A glutamate on one of the target's helices lay at the heart of this binding site, presenting a negative charge beside hydrophobic side chains and the exposed edge of a β-strand. The target was a DUF1652 domain-containing protein from Pseudomonadaceae, and the binder a 113-residue nanobody. All structures and binding outcomes described here were computed rather than measured.

Target sequence: MKRSEHLTVTDIETVLNNSMRSVRSKCRVEADRTLTVQLNYQDEDFTVVGISRDQYRDVQSLRQLGRHLLEEIEATIIMSAMRNNTSLRAKAQAH

Starting nanobody: DVQLQASGGGSVQAGGSLRLSCVASQNISSFSSVGWYRQVPGSQRERVALISNGIRFYAGSVEGRFTISRDNAKNSIYLQMNNLKPEDSAVYYCRARGSSTYWGQGTQVTVSS

Modelled complex:
């Protein structure tokens, strides 16, 4: 029901954890009604703040949020792997 | 072609504050992601703080101490850094990402114990 579509913090965490494999999330709703998400991935911590109610009010919005957060986390992981390979390639190119 | 000009680095004692600025040559509202990265020699460049689709993202090591903001009217991105620690010492780079990714030249931050 639309009137009872009030996701608890636990509900939000469940949807985000299902949307972001290998990422653990812990959430809190701030006094200004924004959501804060603390993410842990492979011993790296990230904090995301300023998430508006439109972005976490329902499951569809949360799935979209999860995809956006995962994209930013994965960009960091890909950059780390590319750094190792880029360093080797730069040496080979320089001859 | 987008140019990003970073400034505001310097030397401070631990516990001090600095504010980094990055001015873009084009309208920054056209980028889906803007932010700050940092790098120490011999290490990978790491994400410090960014604004992505209106959401602010912080590395856990800087959360509560650093605040990212932007001013679209001034084409500027800011990083307010408070309670600085020696481990915050690095070259800080601003970055803007849309269909392409652009980097600033970096600004050195040095924090003494």
């Amino acid at each position: 029901m639309k009137r009872s579509e009030h996701l608890t913090v636990t509900d939000i965490e469940t949807v985000l954890n299902n949307s972001m494999r290998s990422v653990r999330s812990k959430c809190r709703v701030e006094a200004d009604r924004t959501l804060t998400v603390q993410l842990n991935y492979q011993d790296e911590d990230f904090t995301v703040v300023g998430i508006s109610r439109d972005q976490y009010r329902d499951v569809q919005s949360l799935r979209q949020l999860g995809r956006h957060l995962l994209e930013e986390i994965e960009a960091t992981i890909i950059m780390s792997a590319m750094r190792n390979n880029t360093s080797l390639r730069a040496k080979a190119q320089a001859h | 072609d987008v140019q990003l000009q970073a400034s505001g680095g310097g030397s401070v004692q631990a516990g001090g504050s600095l504010r980094l600025s990055c001015v873009a040559s084009q309208n920054i509202s056209s980028f889906s992601s803007v932010g700050w990265y940092r790098q120490v020699p011999g290490s990978q460049r790491e994400r410090v703080a960014l604004i992505s689709n209106g959401i602010r993202f912080y590395a856990g090591s800087v959360e509560g101490r650093f605040t990212i903001s932007r001013d679209n009217a001034k084409n500027s991105i800011y990083l307010q850094m408070n309670n600085l620690k020696p481990e915050d010492s690095a070259v800080y780079y601003c970055r803007a990402r849309g269909s392409s990714t652009y980097w600033g030249q970096g600004t050195q931050v040095t924090v003494s114990s």

Residues are numbered sequentially along each chain, not by an antibody convention. Initially, that glutamate, Glu72, formed a salt bridge with the binder's Arg97 in CDR3 and a hydrogen bond with Ser52 in CDR2. The backbones of binder residues Arg56, Tyr58 and Gly60 paired with the target strand at Val49, Thr47 and Asp45, respectively, while Phe57 rested against the target's Val48, Leu69 and Glu72. Each candidate carried one binder mutation and was compared with the running best, at first the starting nanobody.

Tyr58Trp, in CDR2, gave a poorer predicted binder. The tyrosine had combined its backbone hydrogen bond with side-chain packing against the target's Val49. With tryptophan, no reliable binding mode emerged, so poor accommodation of the larger ring can only be suspected.

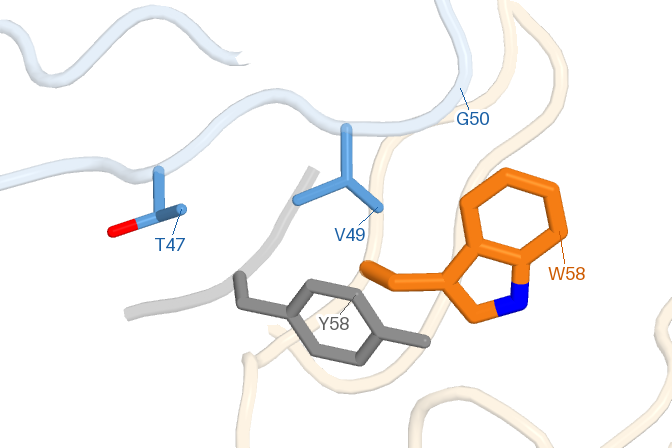
Tyr58Trp near target Thr47, Val49 and Gly50, with the old side chain gray, the new one orange and target residues blue, as in all close-ups. These views use one predicted model apiece and draw its polar contacts as dashes; a bond that most other predictions lack is treated as absent in the text.

Arg97Gly, in CDR3, was predicted to be deleterious. Glycine has no side chain to replace the salt bridge to the target's Glu72, and it also makes a loop more flexible. The candidate could not be placed on the target with confidence.

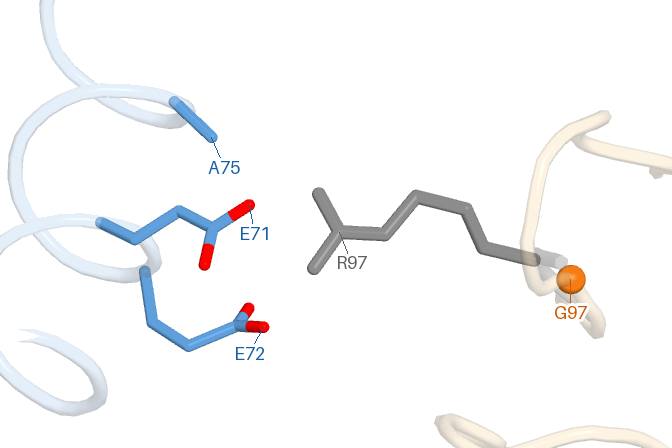
Arg97Gly overlaid on the earlier complex, with target Glu71, Glu72 and Ala75.

With Leu50Arg, in CDR2, predicted affinity fell. Leucine had lain against the target's Glu72, where a positive charge might seem welcome, but the modelled complex became uncertain. Arginine may have been too long for a position so close to the helix.

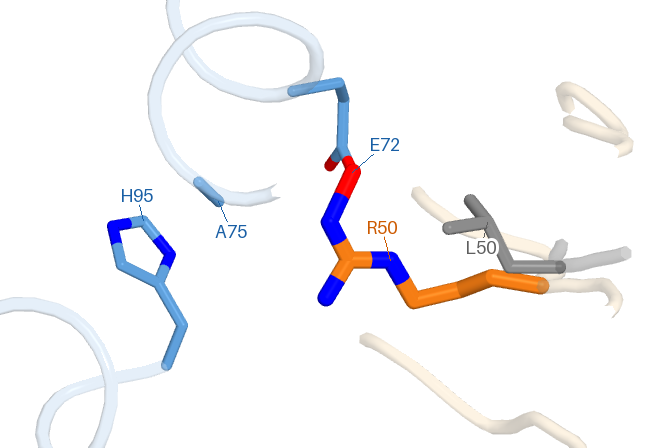
Leu50Arg with target Glu72, Ala75 and His95.

Arg56Met, also in CDR2, was expected to enhance affinity and became the running best. Methionine kept both the backbone hydrogen bond and the packing at the target's Val49, while the binder's Ser52 gained a hydrogen bond to the target's His68 and Asn53 settled against the same histidine. A flexible, uncharged chain plausibly suited the valine better than arginine had.

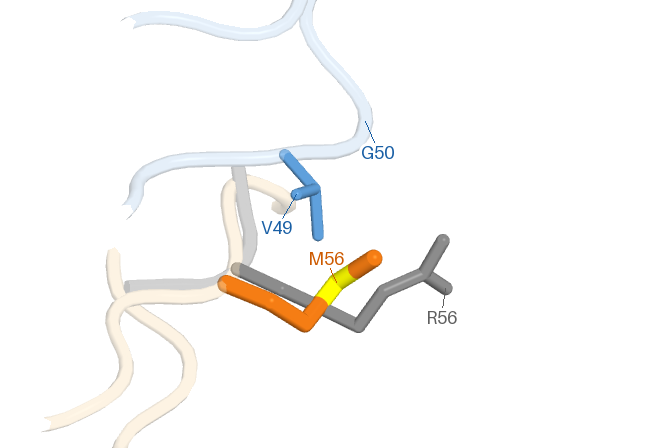
Arg56Met beside target Val49 and Gly50.

Arg97Phe, made on this new background, lowered predicted affinity. The ring reached the target's Met79 but gave up the salt bridge to Glu72. Neither that hydrophobic contact nor a new salt bridge between the binder's Glu63 and the target's Arg28 appeared to compensate.

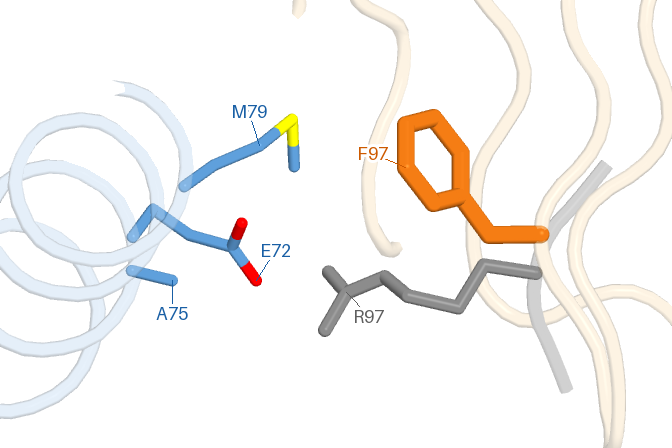
Arg97Phe with target Glu72, Ala75 and Met79.

Ile55Arg, in CDR2, produced a poorer predicted binder. In the running best, isoleucine leaned on the target's Ile51. Arginine additionally reached Val48 and Leu65 and hydrogen-bonded to Gln55 and His68, while the binder's Ser52 lost its own bond to His68. Placing a charge among hydrophobic residues may have cost more than the new contacts returned.

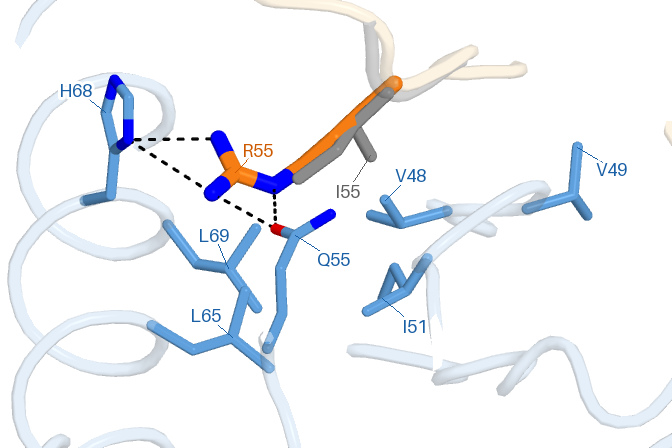
Ile55Arg among target Val48, Ile51, Gln55, Leu65 and His68.

Arg97Ile was expected to reduce affinity. The short, branched side chain only grazed the target's Met79, the salt bridge to Glu72 disappeared, and the nanobody shifted on the target. This suggested that the charge pair helped to fix its orientation.

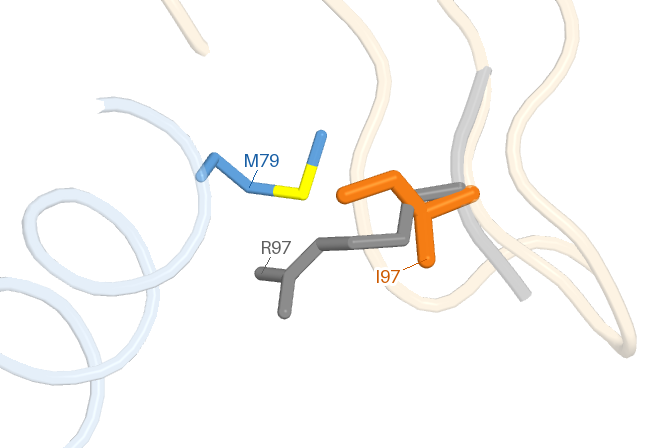
Arg97Ile near target Met79, with the earlier binder overlaid on the new pose.

Predicted affinity rose with Arg95Trp, in CDR3, and the mutation was carried forward alongside Arg56Met. Arginine had made only glancing contact with the target's Met79, whereas tryptophan packed against it. A broad aromatic face is a good partner for methionine's polarizable sulfur, and here it came without sacrificing Arg97.

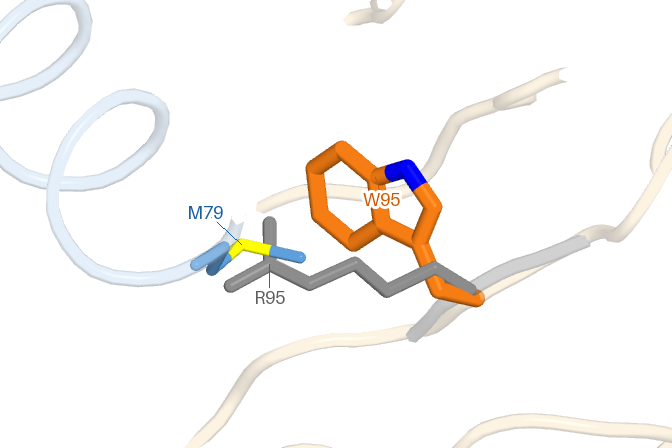
Arg95Trp beside target Met79, with the earlier binder overlaid on the new pose.

Trp95Gln was predicted to be deleterious. The smaller, polar glutamine made no persistent contact with the target, and a hydrogen bond from Ser33 in the binder's CDR1 to the target's Glu72 was also lost. The result supported the inference that this position benefited from covering Met79.

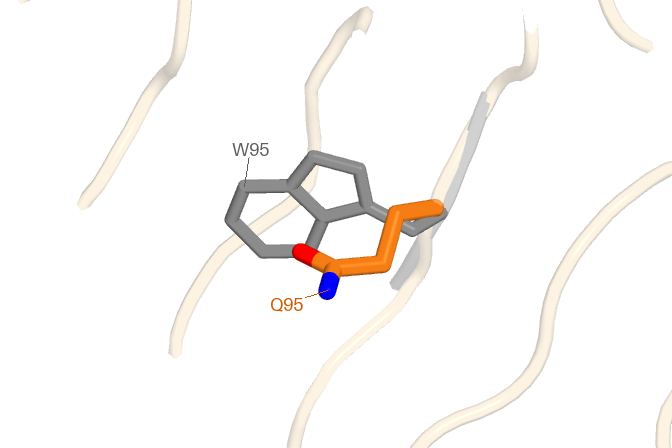
Trp95Gln, with the earlier binder overlaid on the new pose and no target residue near enough to draw.

Ile55Pro gave a poorer predicted binder. Isoleucine by now touched both Ile51 and Gln55 of the target; proline retained only Ile51, and the binder's Trp95 lost its packing on Met79. Proline's constrained backbone may have altered how the nanobody was seated.

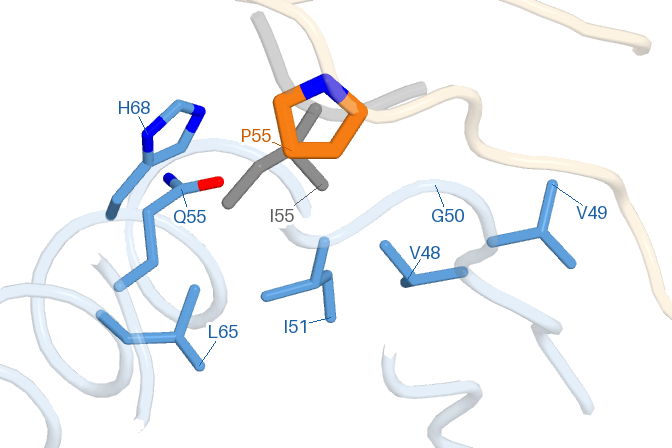
Ile55Pro with target Val48, Ile51, Gln55 and His68.

With Arg97Lys, predicted affinity declined. Arginine had been both pairing with the target's Glu72 and lying against Met79. Lysine kept the charge but held neither contact, and the binder's Ser33 lost its bond to Glu72. The reach and flat guanidinium group of arginine therefore seemed to matter as well as its charge.

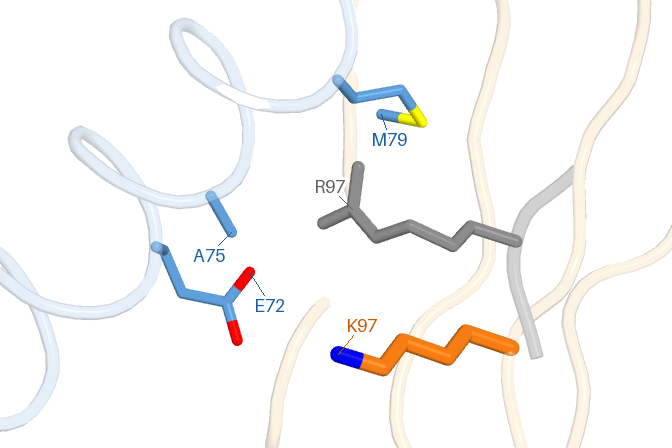
Arg97Lys near target Glu72, Ala75 and Met79.

Ile55Met was expected to reduce affinity. Methionine extended beyond the target's Ile51 to Val48, Leu65, His68 and Leu69, and the binder's Glu63 paired with the target's Arg28, but Ser33 again lost its hydrogen bond to Glu72. Wider hydrophobic contact apparently did not offset the disturbance elsewhere.

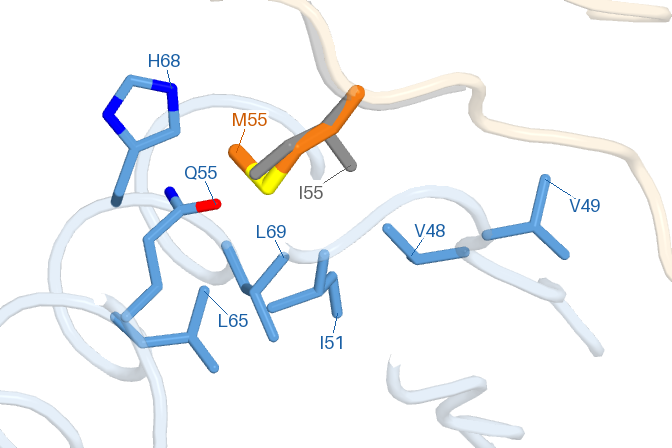
Ile55Met among target Val48, Ile51, Leu65, His68 and Leu69.

Ile55Tyr made a far poorer predicted binder. The ring added contacts with the target's Val48, Leu65 and Leu69, yet the binder's framework Arg47 no longer packed against Phe46 and Thr76, nor Trp95 against Met79. The bulky side chain may have levered the other end of the interface away.

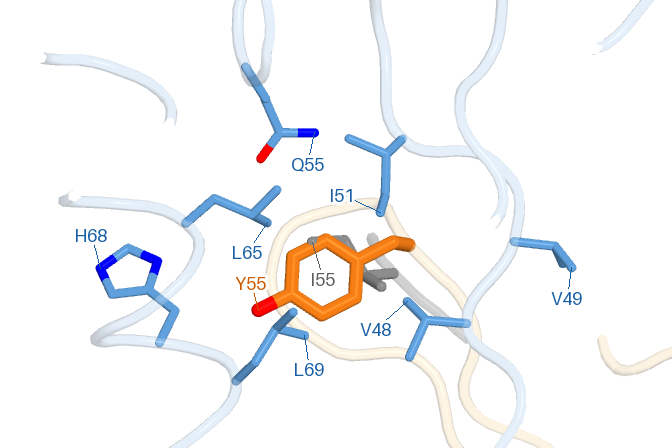
Ile55Tyr among target Val48, Ile51, Leu65 and Leu69.

Tyr58Leu was predicted to be deleterious. The backbone bond to the target's Thr47 survived, but the packing on Val49 did not, and a new hydrogen bond from the binder's Arg47 to the target's Ser80 was evidently insufficient recompense. Taken with the tryptophan result, this suggested that tyrosine's size and shape suited the strand.

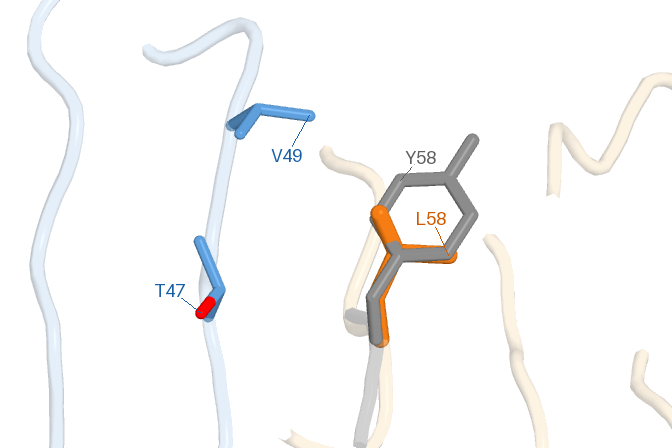
Tyr58Leu beside target Thr47 and Val49.

With Ile55Ser, predicted affinity fell sharply. Serine merely brushed the target from Val48 to Ile51 and at Gln55, replacing none of isoleucine's packing. Since longer side chains had also fared worse, the position seemed to call for a compact hydrophobic residue.

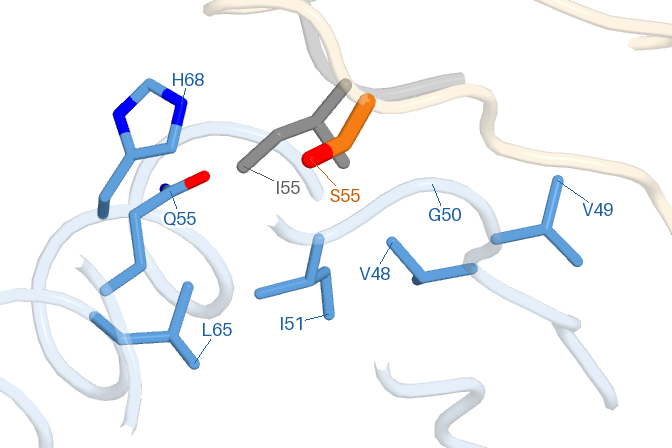
Ile55Ser near target Val48, Val49, Gly50, Ile51 and Gln55.

Leu50Ser was predicted to be beneficial and joined the running best. Leucine had by this stage only skimmed the target's Glu72 and Thr76, whereas serine hydrogen-bonded to Glu72. The binder's Ser52 lost its bond to that glutamate, while Trp95 gained packing on Thr76. A small hydroxyl-bearing residue probably satisfied the carboxylate without the crowding suspected for arginine.

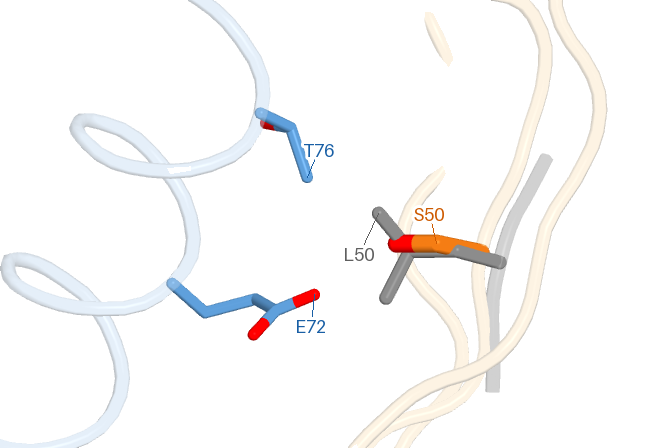
Leu50Ser with target Glu72 and Thr76.

Met56Phe was expected to reduce affinity greatly. Phenylalanine kept the backbone bond and packing at the target's Val49, so the local contacts did not explain the result. The nanobody shifted, however, losing the Ser50 bond to Glu72 and the Trp95 contact with Thr76, although its Ser52 regained Glu72 and its Arg45 made a backbone hydrogen bond with the target's Ser80. A rigid ring may have been harder to accommodate than methionine.

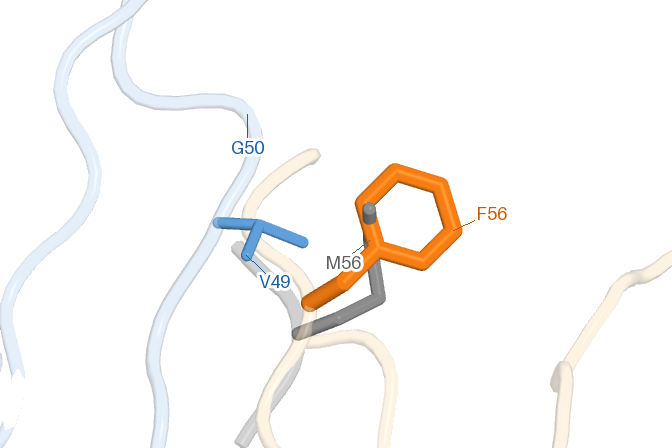
Met56Phe beside target Val49 and Gly50.

The best design overall was Leu50Ser/Arg56Met/Arg95Trp, a far better predicted binder than the starting nanobody, with a confidently modelled interface.

Final nanobody: DVQLQASGGGSVQAGGSLRLSCVASQNISSFSSVGWYRQVPGSQRERVASISNGIMFYAGSVEGRFTISRDNAKNSIYLQMNNLKPEDSAVYYCWARGSSTYWGQGTQVTVSS

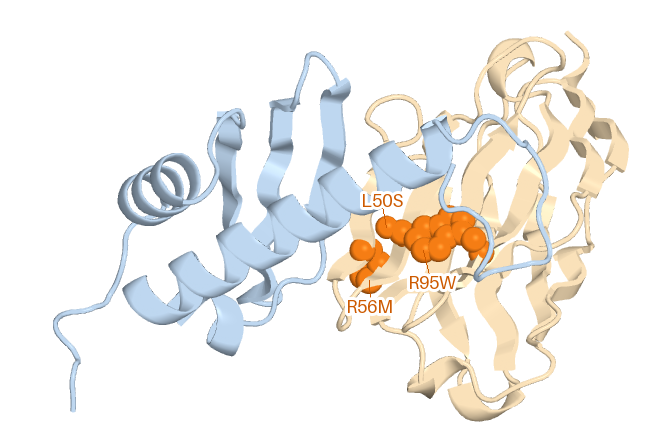
The final complex, with the target pale blue, the binder pale orange and the mutated side chains as orange spheres.

The predictions favored a binder that surrounded the target's Glu72 with suitable partners: arginine at position 97 for the salt bridge, and small hydrogen-bond donors, Ser33 and Ser50, alongside. Farther along the helix, they favored tryptophan at 95 against Thr76 and Met79, a region also contacted by the binder's untested Tyr37, Arg47, Thr101 and Trp103. At the target strand, the preferred design kept its backbone pairing through residues 56, 58 and 60, with flexible methionine at 56 and tyrosine at 58 against Val49, Phe57 between strand and helix, and compact isoleucine at 55 against Ile51.

The predictions disfavored every tested replacement of Arg97, even lysine, as well as arginine at 50, phenylalanine at 56, tryptophan or leucine at 58, and the polar arginine and glutamine at 95. At 55, they argued against proline, serine and longer side chains, whose extra contacts came with losses elsewhere in the interface.